The binder covered a patch on the small subunit of 3-isopropylmalate dehydratase, an enzyme of leucine biosynthesis. The middle of that patch was greasy, built from Ile94, Phe142, Ala143 and Trp152 on the target's helices, with Asn95 beside them. One edge was a loop carrying Val137, Pro138 and Pro140. Near it stood a more polar margin, with Tyr90 and Arg91 on a helix and Glu102 on a strand. On another side, Met156 and Gln159 extended the surface along a helix. The structures described here were computed, and each verdict on a mutant was likewise a prediction model's reading of the interface, not a laboratory result.

Target sequence: MPKVHVFGRDHINTDEIIPARHLTTDVEAELAKFAMEDYDKDFVRRVESGDIVVAGADFGCGSSREHAVWALRGAGVGAVIAPNFARIFYRNAINNGFLALECERVTQAFQDGDEADLDLQGGTITNKRTGEALTFVPVPQFALDVQKAGGWLEYMREQEQRNALQEAGA

The starting binder was a small helical protein: MTEEQRERILKIIEYFSALGETLMQLFRRAVERGESEEKVRALLRQLKMLSEKFVESVEEVLQ

Predicted structure:
């Protein structure tokens, strides 16, 4: 059961998500070691694969670096849920198959460490401690397929490999 | 349309717009750099598939 990490401030920016001093590499696993470092230095020691970040409005604002998405994904964050996202962060998340889910009141509904039941196709997140369910627009199946592949480019490589095998086997 | 259908279609539009912008930028760069015909044709296949998946996704909501 994924746990929720609550970052209840609006306007958490890309320098807080992945500080510029660590951008000497594009390697996701290295960036992951410093995810959220300038907001919560201990986050990377607590996060487990599939955990959920819940945040305030305009998450991912500031400079439009894809490294912010890579750091969060590399640390094992399964989704970020916030009332809204900075436009470029949102687009980078979609292209990388990283779930950025728009949901109102999410920082009020969860405490740090709460367990959540996330239903992506049904568009709900339920707090297991309180039973409160919040809704968001369901994730389309296509977007889930892209997420499973690790991003759009990875998804396309898999489709081209399938097509080549079918043609060779015909 | 119901309000739920409208919200789901708008979300689908958001996703496909984000992917489409990236593919068009890649296409533009490939042409500007004079990349091989084979690479350009691969990008065309990706755009075609994206279009097909968009239509399928919207049609699923309208059912």
């Amino acid at each position: 059961m994924p746990k929720v990490h609550v970052f209840g401030r609006d306007h958490i920016n890309t320098d807080e998500i992945i500080p510029a001093r660590h951008l000497t590499t594009d390697v996701e696993a290295e960036l992951a070691k410093f995810a959220m470092e300038d907001y919560d230095k201990d986050f990377v020691r607590r996060v487990e694969s599939g955990d959920i970040v819940v945040a305030g409005a305009d998450f991912g604002c500031g400079s439009s670096r894809e490294h912010a998405v890579w750091a969060l994904r590399g640390a094992g964050v399964g989704a970020v849920i916030a009332p809204n996202f900075a436009r470029i962060f949102y687009r980078n998340a979609i292209n990388n198959g990283f779930l950025a889910l728009e949901c109102e009141r999410v920082t009020q509904a969860f405490q740090d460490g709460d367990e959540a039941d996330l239903d992506l196709q049904g568009g709900t997140i339920t707090n297991k401690r309180t039973g409160e369910a919040l809704t968001f627009v369901p994730v389309p199946q296509f977007a889930l397929d892209v997420q499973k592949a690790g991003g759009w480019l990875e998804y396309m490589r898999e489709q081209e490999q399938r097509n080549a095998l079918q043609e060779a086997g015909a | 349309m119901t309000e739920e259908q409208r919200e789901r279609i708008l979300k689908i539009i958001e996703y496909f717009s984000a992917l489409g912008e990236t593919l068009m930028q890649l296409f533009r760069r490939a042409v500007e750099r004079g990349e091989s015909e084979e690479k350009v044709r691969a990008l065309l296949r990706q755009l075609k598939m994206l279009s097909e998946k968009f239509v399928e996704s919207v049609e699923e909501v309208l059912q």

Helix 1 of the binder did most of the work. Its Leu19 sat in the greasy middle, against Ile94, Asn95, Phe142 and Trp152, with Tyr15, Phe16 and Ala18 around it. Lys11 reached the polar margin, where it formed a salt bridge with Glu102 and a hydrogen bond with Tyr90. Glu14 also hydrogen-bonded to Tyr90, although its charge lay close to that of Glu102. Glu21 paired with Arg91, and Thr22 with Asn95. Helix 2 added Gln46 and Met49 near Met156, and Leu50 and Lys53 near Phe142. This was the first working design, and each mutant below was compared with the working design of its moment.

The first mutant carried one mutation, R8L, near the start of helix 1. R8L on the target: probable wash. In the working design, the binder's Arg8 lay against Pro138 in the target's loop. Leu8 rested on Pro140 instead. One modest loop contact was exchanged for another, which may be why the prediction hardly moved. The working design was kept unchanged.

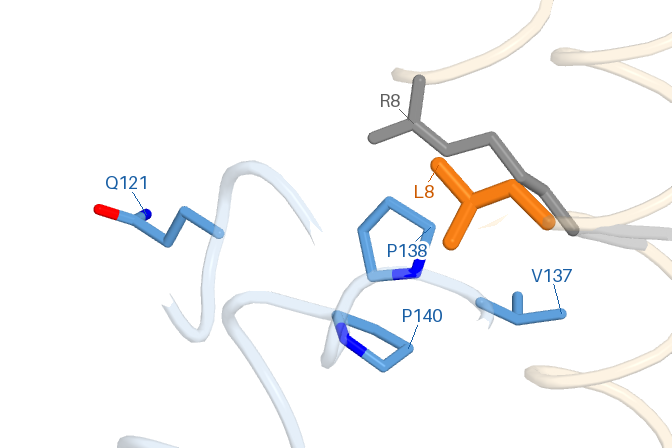
R8L, with the old side chain in gray, the new one in orange and the target's Gln121, Val137, Pro138 and Pro140 in blue. Dashes in these pictures mark polar contacts in a single prediction; some don't hold up in repeat predictions, and the text doesn't count them.

The next mutant, L19H, changed the residue at the centre of helix 1's contact face. L19H was likely neutral for binding the target, relative to the working design. Leu19 had been in contact with Ile94, Asn95, Phe142 and Trp152. His19 stayed near Ile94, Asn95 and Trp152 and gained a hydrogen bond to Asn95, but it lost Phe142, and the neighbouring Thr22 no longer leaned on Asn95. The new polar contact probably offset the lost greasy one. The mutation was not carried forward.

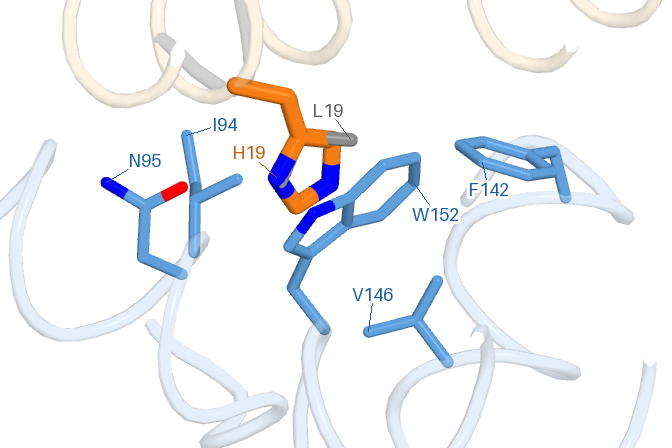
L19H in the middle of the interface, among the target's Ile94, Asn95, Phe142, Val146 and Trp152.

A triple mutant followed, with K11Y and E14I on helix 1 and K53I on helix 2. With all three in place, predicted binding to the target got much worse. Before the change, Lys11 had held Glu102 by a salt bridge and Tyr90 by a hydrogen bond, while also touching Val137 and Pro140. Glu14 had bonded to Tyr90, and Lys53 had lain along Phe142. The model did not settle on a dependable placement for the mutant, so there were no new contacts to read. The loss of charged and polar partners for Tyr90 and Glu102 probably contributed, but the three mutations came together and their shares could not be separated. The working design stayed as it was.

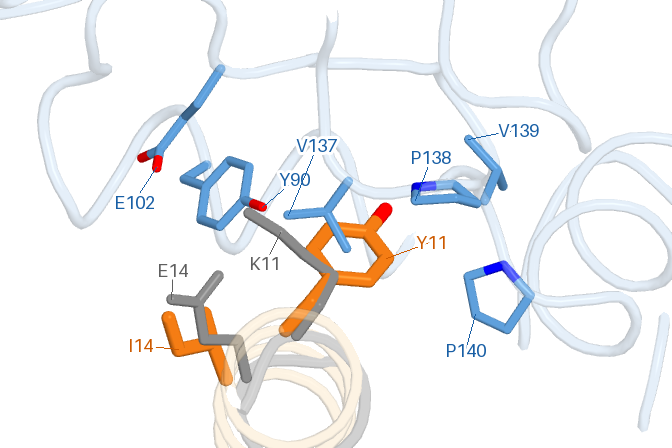
K11Y and E14I, near the target's Tyr90, Glu102, Val137, Pro138, Val139 and Pro140.

Another triple mutant combined L19Y and T22N on helix 1 with M49L on helix 2. Carrying L19Y, T22N and M49L, the modelled complex with the target appeared more stable than the working design. Tyr19 kept every contact that Leu19 had made, with Ile94, Asn95, Phe142 and Trp152, and added Val146. Asn22 stayed against Asn95 but without the hydrogen bond that Thr22 had made. Leu49 kept Met156 and gave up Gln159. The larger aromatic ring at position 19 was a plausible source of the gain, since the other two positions lost contacts, but no mutant tested it alone. All three mutations were carried forward into a new working design.

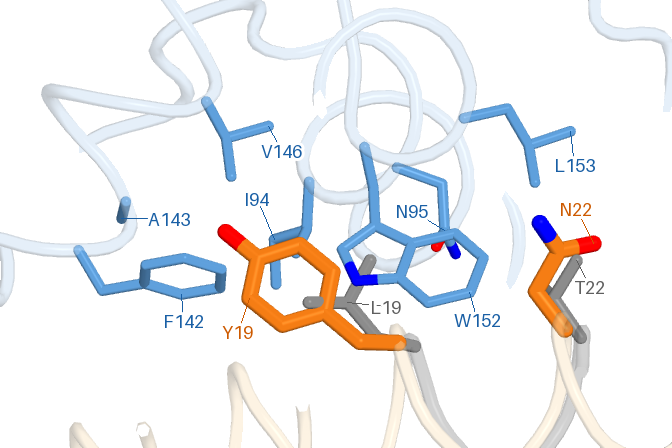
L19Y and T22N, beside the target's Ile94, Asn95, Phe142, Ala143, Val146, Trp152 and Leu153.

A42L was tried next, on helix 2 at the fringe of the interface. A42L was predicted to leave the hold of the binder on the target as it was. Ala42 had come only marginally near the target's Glu160, and Leu42 made fuller contact with it. A greasy side chain has little to offer a charged one, which may explain why the extra contact brought no predicted benefit. Position 42 remained alanine in the working design.

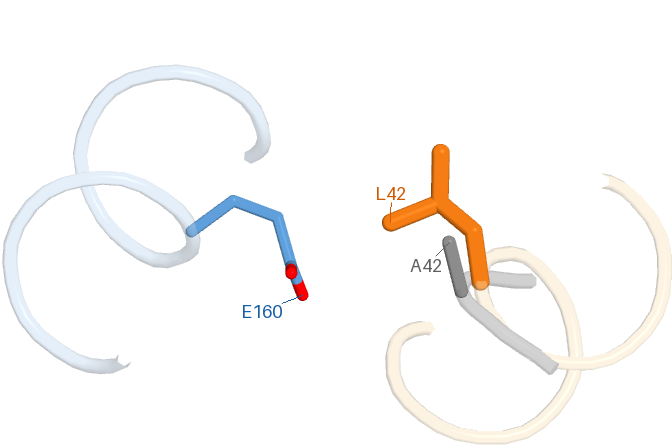
A42L at the edge of the interface, facing the target's Glu160.

The following mutant joined K11E on helix 1 to K53R and S57V on helix 2. K11E, K53R and S57V on the target: probable impairment, and a large one. Lys11 had been bound to Glu102 and Tyr90 and had touched Val137 and Pro140. Glu11 kept only Val137. Glu14 lost its hydrogen bond to Tyr90, and Ile12 came away from Pro140. On helix 2, Arg53 had just a marginal contact with Phe142 and Tyr155 where Lys53 had lain against Phe142, while Val57 gained contact with Phe142. Replacing a positive charge with a negative one near Glu102 was probably harmful, though the trio did not prove which mutation mattered most. None was kept.

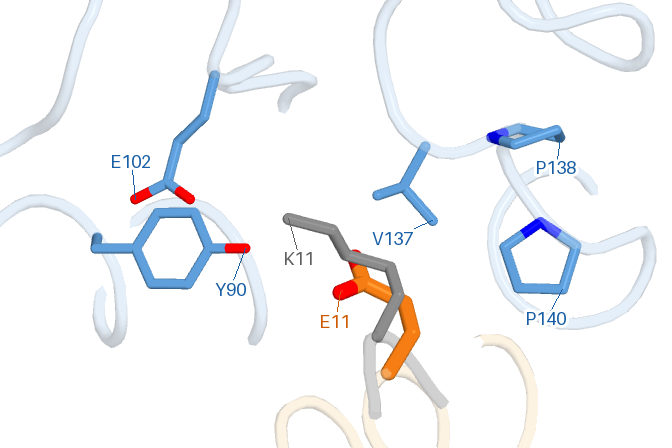
K11E, close to the target's Tyr90, Glu102, Val137, Pro138 and Pro140.

Next came E7D and F16E on helix 1 with L49G on helix 2. Together, E7D, F16E and L49G were likely neutral for binding the target, relative to the working design. Residue 7 was only loosely near Val137 before and after. Phe16 had rested against Phe142, while Glu16 merely grazed it. Leu49 had touched Met156, and Gly49 had no lasting contact. Elsewhere, Tyr15 gained Phe142, Asn22 gained Trp152, and the backbone of Tyr19 formed a hydrogen bond to Trp152. These gains may have made up for the greasy contacts that were lost. The working design did not change.

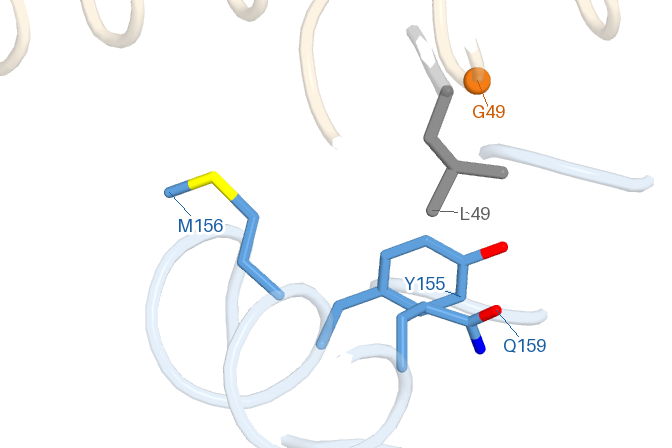
L49G on helix 2, near the target's Tyr155, Met156 and Gln159.

R33E reversed a charge near the far end of helix 1. With R33E, predicted binding to the target stayed where it was. Neither Arg33 nor Glu33 had a steady contact with the target, so a charge swap there had little to act on. The arginine was retained.

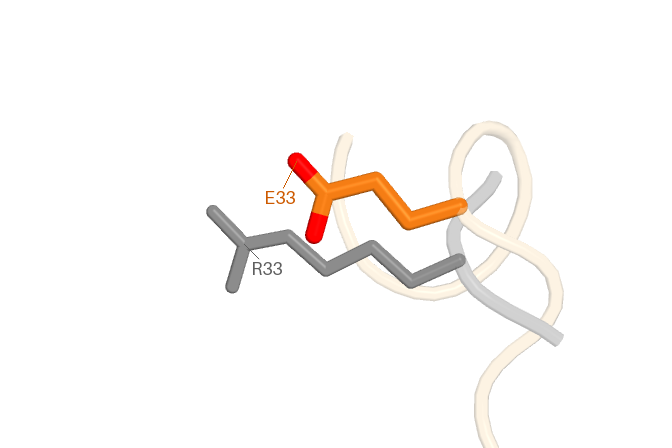
R33E, at a site with no target residue close enough to be drawn.

Q46F put an aromatic residue on the contact side of helix 2. Carrying Q46F, the modelled complex with the target appeared more stable than the working design. Gln46 had already lain against Met156, and Phe46 did the same. Around it, the backbone of Tyr19 gained a hydrogen bond to Trp152 and Asn22 moved onto Trp152, while Tyr19 lost Asn95 and Leu49 lost Met156. A large, greasy ring probably suited Met156 better than a polar amide did. As a single mutation, Q46F could be given the credit, and it entered the working design.

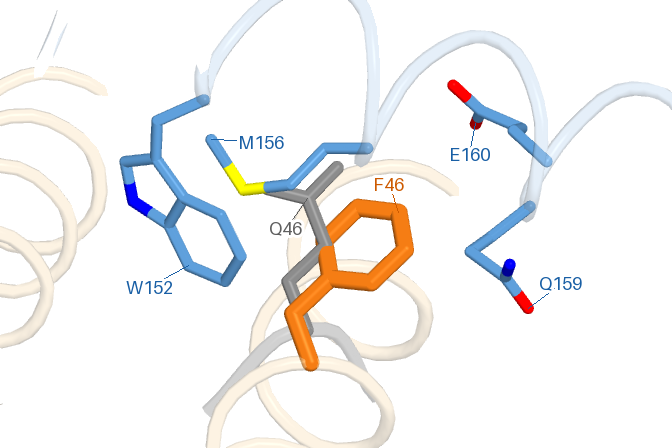
Q46F, with the target's Trp152, Met156, Gln159 and Glu160.

The next mutant changed three places on helix 1: R8Y, S17A and E21K. The trio was predicted to leave the hold of the binder on the target as it was, versus the working design. Tyr8 kept Arg8's contact with Pro138 and added Val137 and Pro140. Ala17 lost the hydrogen bonds that Ser17 had made to Arg91 through its side chain and its backbone. Lys21 still lay against Arg91, but a salt bridge had become a meeting of like charges. The wider loop contact may have balanced the losses around Arg91, though the combined result could not show this. The three mutations were set aside.

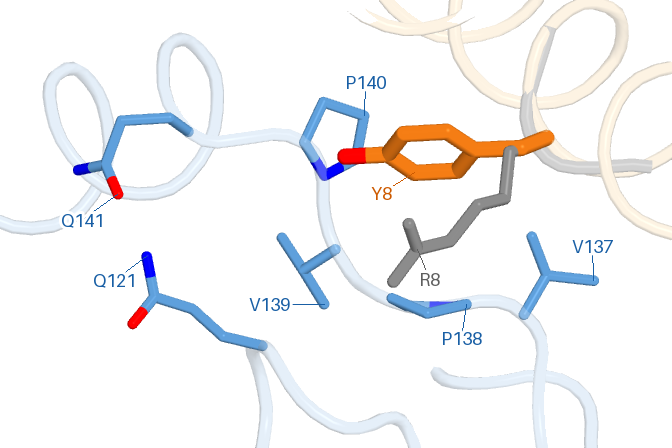
R8Y, reaching the target's loop around Gln121, Val137, Pro138, Val139, Pro140 and Gln141.

Y15K was a single mutation in the middle of helix 1's contact face. Y15K on the target: probable impairment, again a large one. Tyr15 had rested on Ile94, Pro140 and Ala143. Lys15 had only slight contact with Tyr90, Ile94, Val137 and Pro138. Next to it, Lys11 lost its hydrogen bond to Tyr90 and its contact with Pro140. A charged chain was probably a poor replacement for an aromatic ring on this mostly greasy ground. The tyrosine stayed.

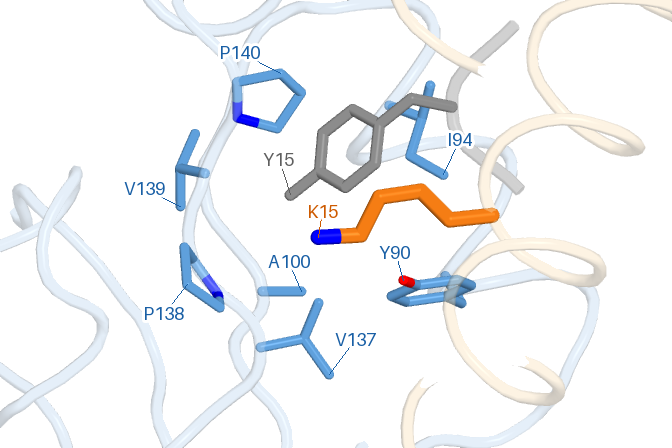
Y15K, near the target's Tyr90, Ile94, Ala100, Val137, Pro138, Val139 and Pro140.

S17E returned to the stretch of helix 1 that faced Arg91. S17E was likely neutral for binding the target, relative to the working design. Ser17 had hydrogen-bonded to Arg91 through both side chain and backbone, and Glu17 replaced those bonds with a salt bridge. One polar link had been traded for another, and Glu21 already paired with the same arginine, so the added charge may have been redundant. Serine was kept.

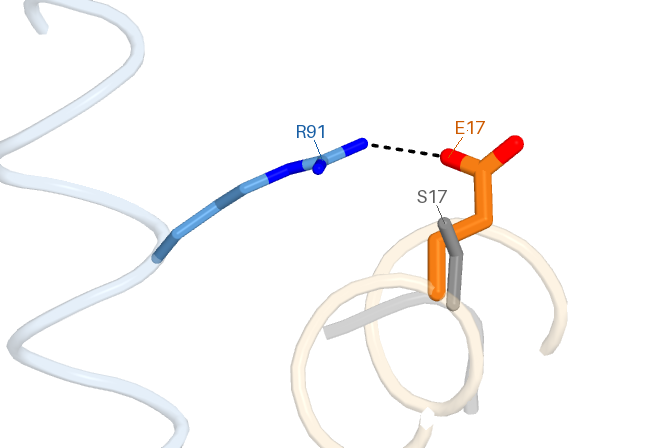
S17E, facing the target's Arg91.

E7R reversed the charge at the edge of helix 1. With E7R, predicted binding to the target stayed where it was. Both Glu7 and Arg7 made only a faint contact with Val137, an uncharged residue that probably gained little from either charge. The working design kept its glutamate.

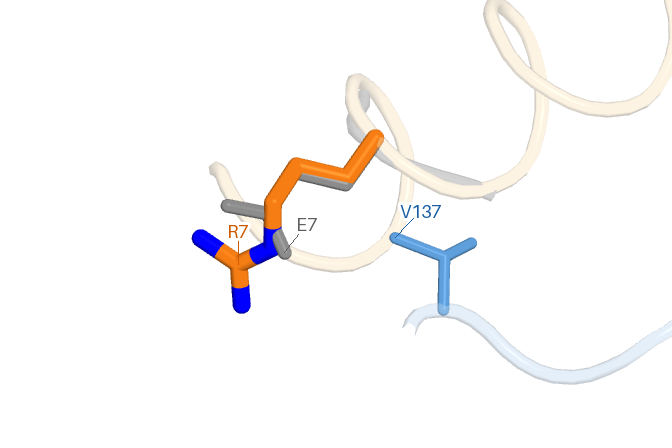
E7R, beside the target's Val137.

E7Q then removed the charge at the same position. Carrying E7Q, the modelled complex with the target appeared as stable as the working design. Gln7 had the same faint contact with Val137 that Glu7 had. Residue 7 probably sat too far out for its polarity to matter. This mutation was not adopted either.

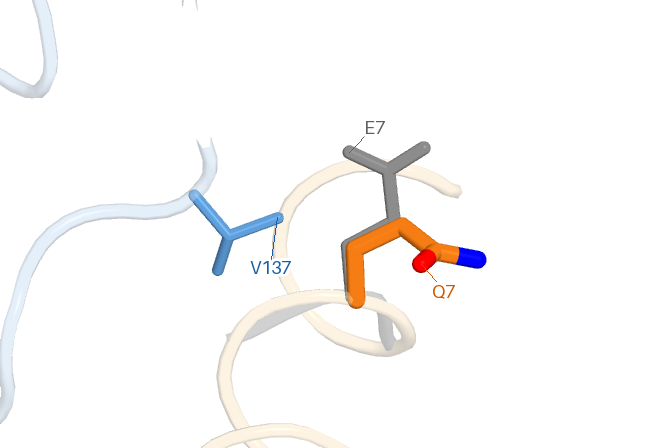
E7Q, beside the target's Val137.

Another triple mutant on helix 1 carried K11L, Y19G and E21V. The three mutations were predicted to leave the hold of the binder on the target looser than in the working design. Leu11 kept Val137 but lost Glu102, Tyr90 and Pro140, and Glu14 lost its bond to Tyr90. Gly19 had only slight contact with Asn95 and Trp152, where Tyr19 had covered Ile94, Phe142, Val146 and Trp152. Val21 gave up the salt bridge to Arg91. Ile12 and Tyr15 gained Phe142, and the backbone of Tyr15 bonded to Trp152, but this was apparently not enough to compensate. The lost charge pairs and the missing ring probably all counted, in proportions the mutant did not reveal. The working design was unchanged.

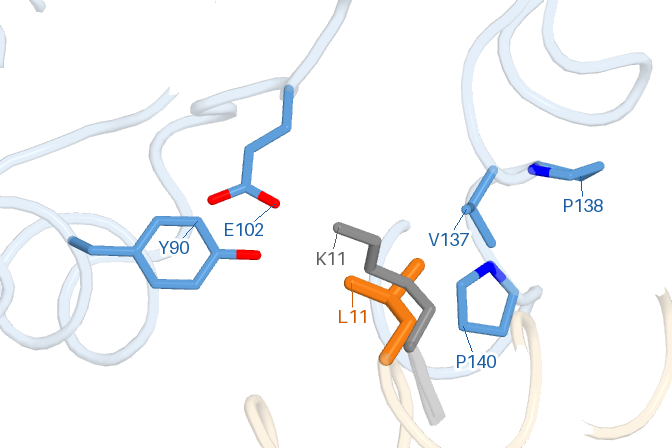
K11L, near the target's Tyr90, Glu102, Val137, Pro138 and Pro140.

R8W placed the largest aromatic side chain at the loop edge. R8W on the target: probable wash. Trp8 touched Val137 as well as Pro138, the one loop residue Arg8 had reached. Meanwhile Lys11 lost its contact with Pro140. That exchange may explain the flat prediction, and Arg8 was kept.

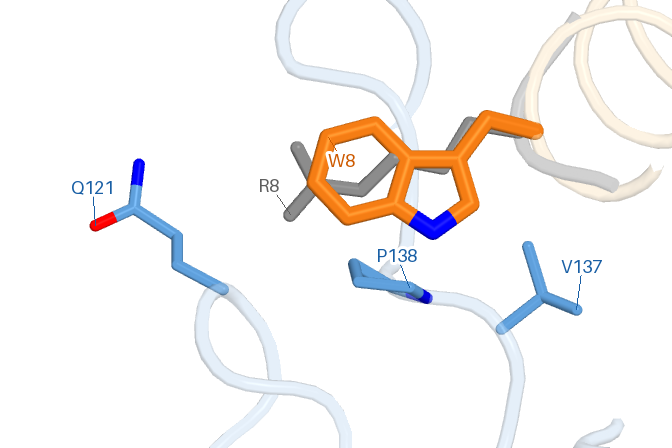
R8W, against the target's Gln121, Val137 and Pro138.

The best design overall was therefore the working design that carried L19Y, T22N, M49L and Q46F. It was predicted to bind far better than the starting binder, and the model was confident of its interface.

Final design: MTEEQRERILKIIEYFSAYGENLMQLFRRAVERGESEEKVRALLRFLKLLSEKFVESVEEVLQ

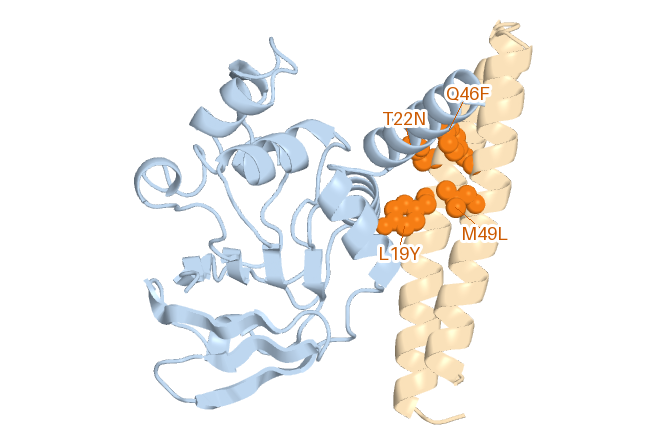
The whole final complex, with the target in pale blue, the binder in pale orange and the side chains that differ from the start as orange spheres.

What this target wanted, as far as the predictions went, was a broad greasy face on helix 1 with a positive charge at one side. Position 15 gave the clearest warning. Its tyrosine sat on Ile94, Pro140 and Ala143, and lysine alone cost a great deal, so the predictions favor keeping an aromatic residue there and avoiding a charged one. At position 19 they favor tyrosine, which covered Ile94, Phe142, Val146 and Trp152. Its gain came alongside T22N and M49L, however, and the harm seen with glycine came in company too. Histidine in place of the original leucine made little difference.

Position 11 called for lysine, which could pair with Glu102 and bond to Tyr90. Tyrosine, glutamate and leucine all removed that positive charge, and every mutant carrying one of them was predicted to be worse. Each had partners, so the case is consistent rather than proven. The same caution applies to Glu14, whose replacement was tried only once and in a group.

On helix 2, position 46 favored a large aromatic residue against Met156, a lesson that rests on a single mutation. Position 53 is less certain, because both replacements of its lysine came in poorly predicted groups that also altered Lys11.

Other positions looked tolerant. Leucine and tryptophan at position 8 changed little, as did arginine and glutamine at position 7, leucine at 42 and glutamate at 33. Extra contact at the rim did not by itself improve the prediction. Around Arg91, glutamate at position 17 was no better than serine. Losing the polar links there was tolerated in one group, while losing Glu21's charge went with a worse result in another, so keeping Glu21 is the cautious choice. For further designs, the predictions favor protecting Lys11 and Tyr15, keeping aromatic residues at 19 and 46, and expecting little from changes at the rim.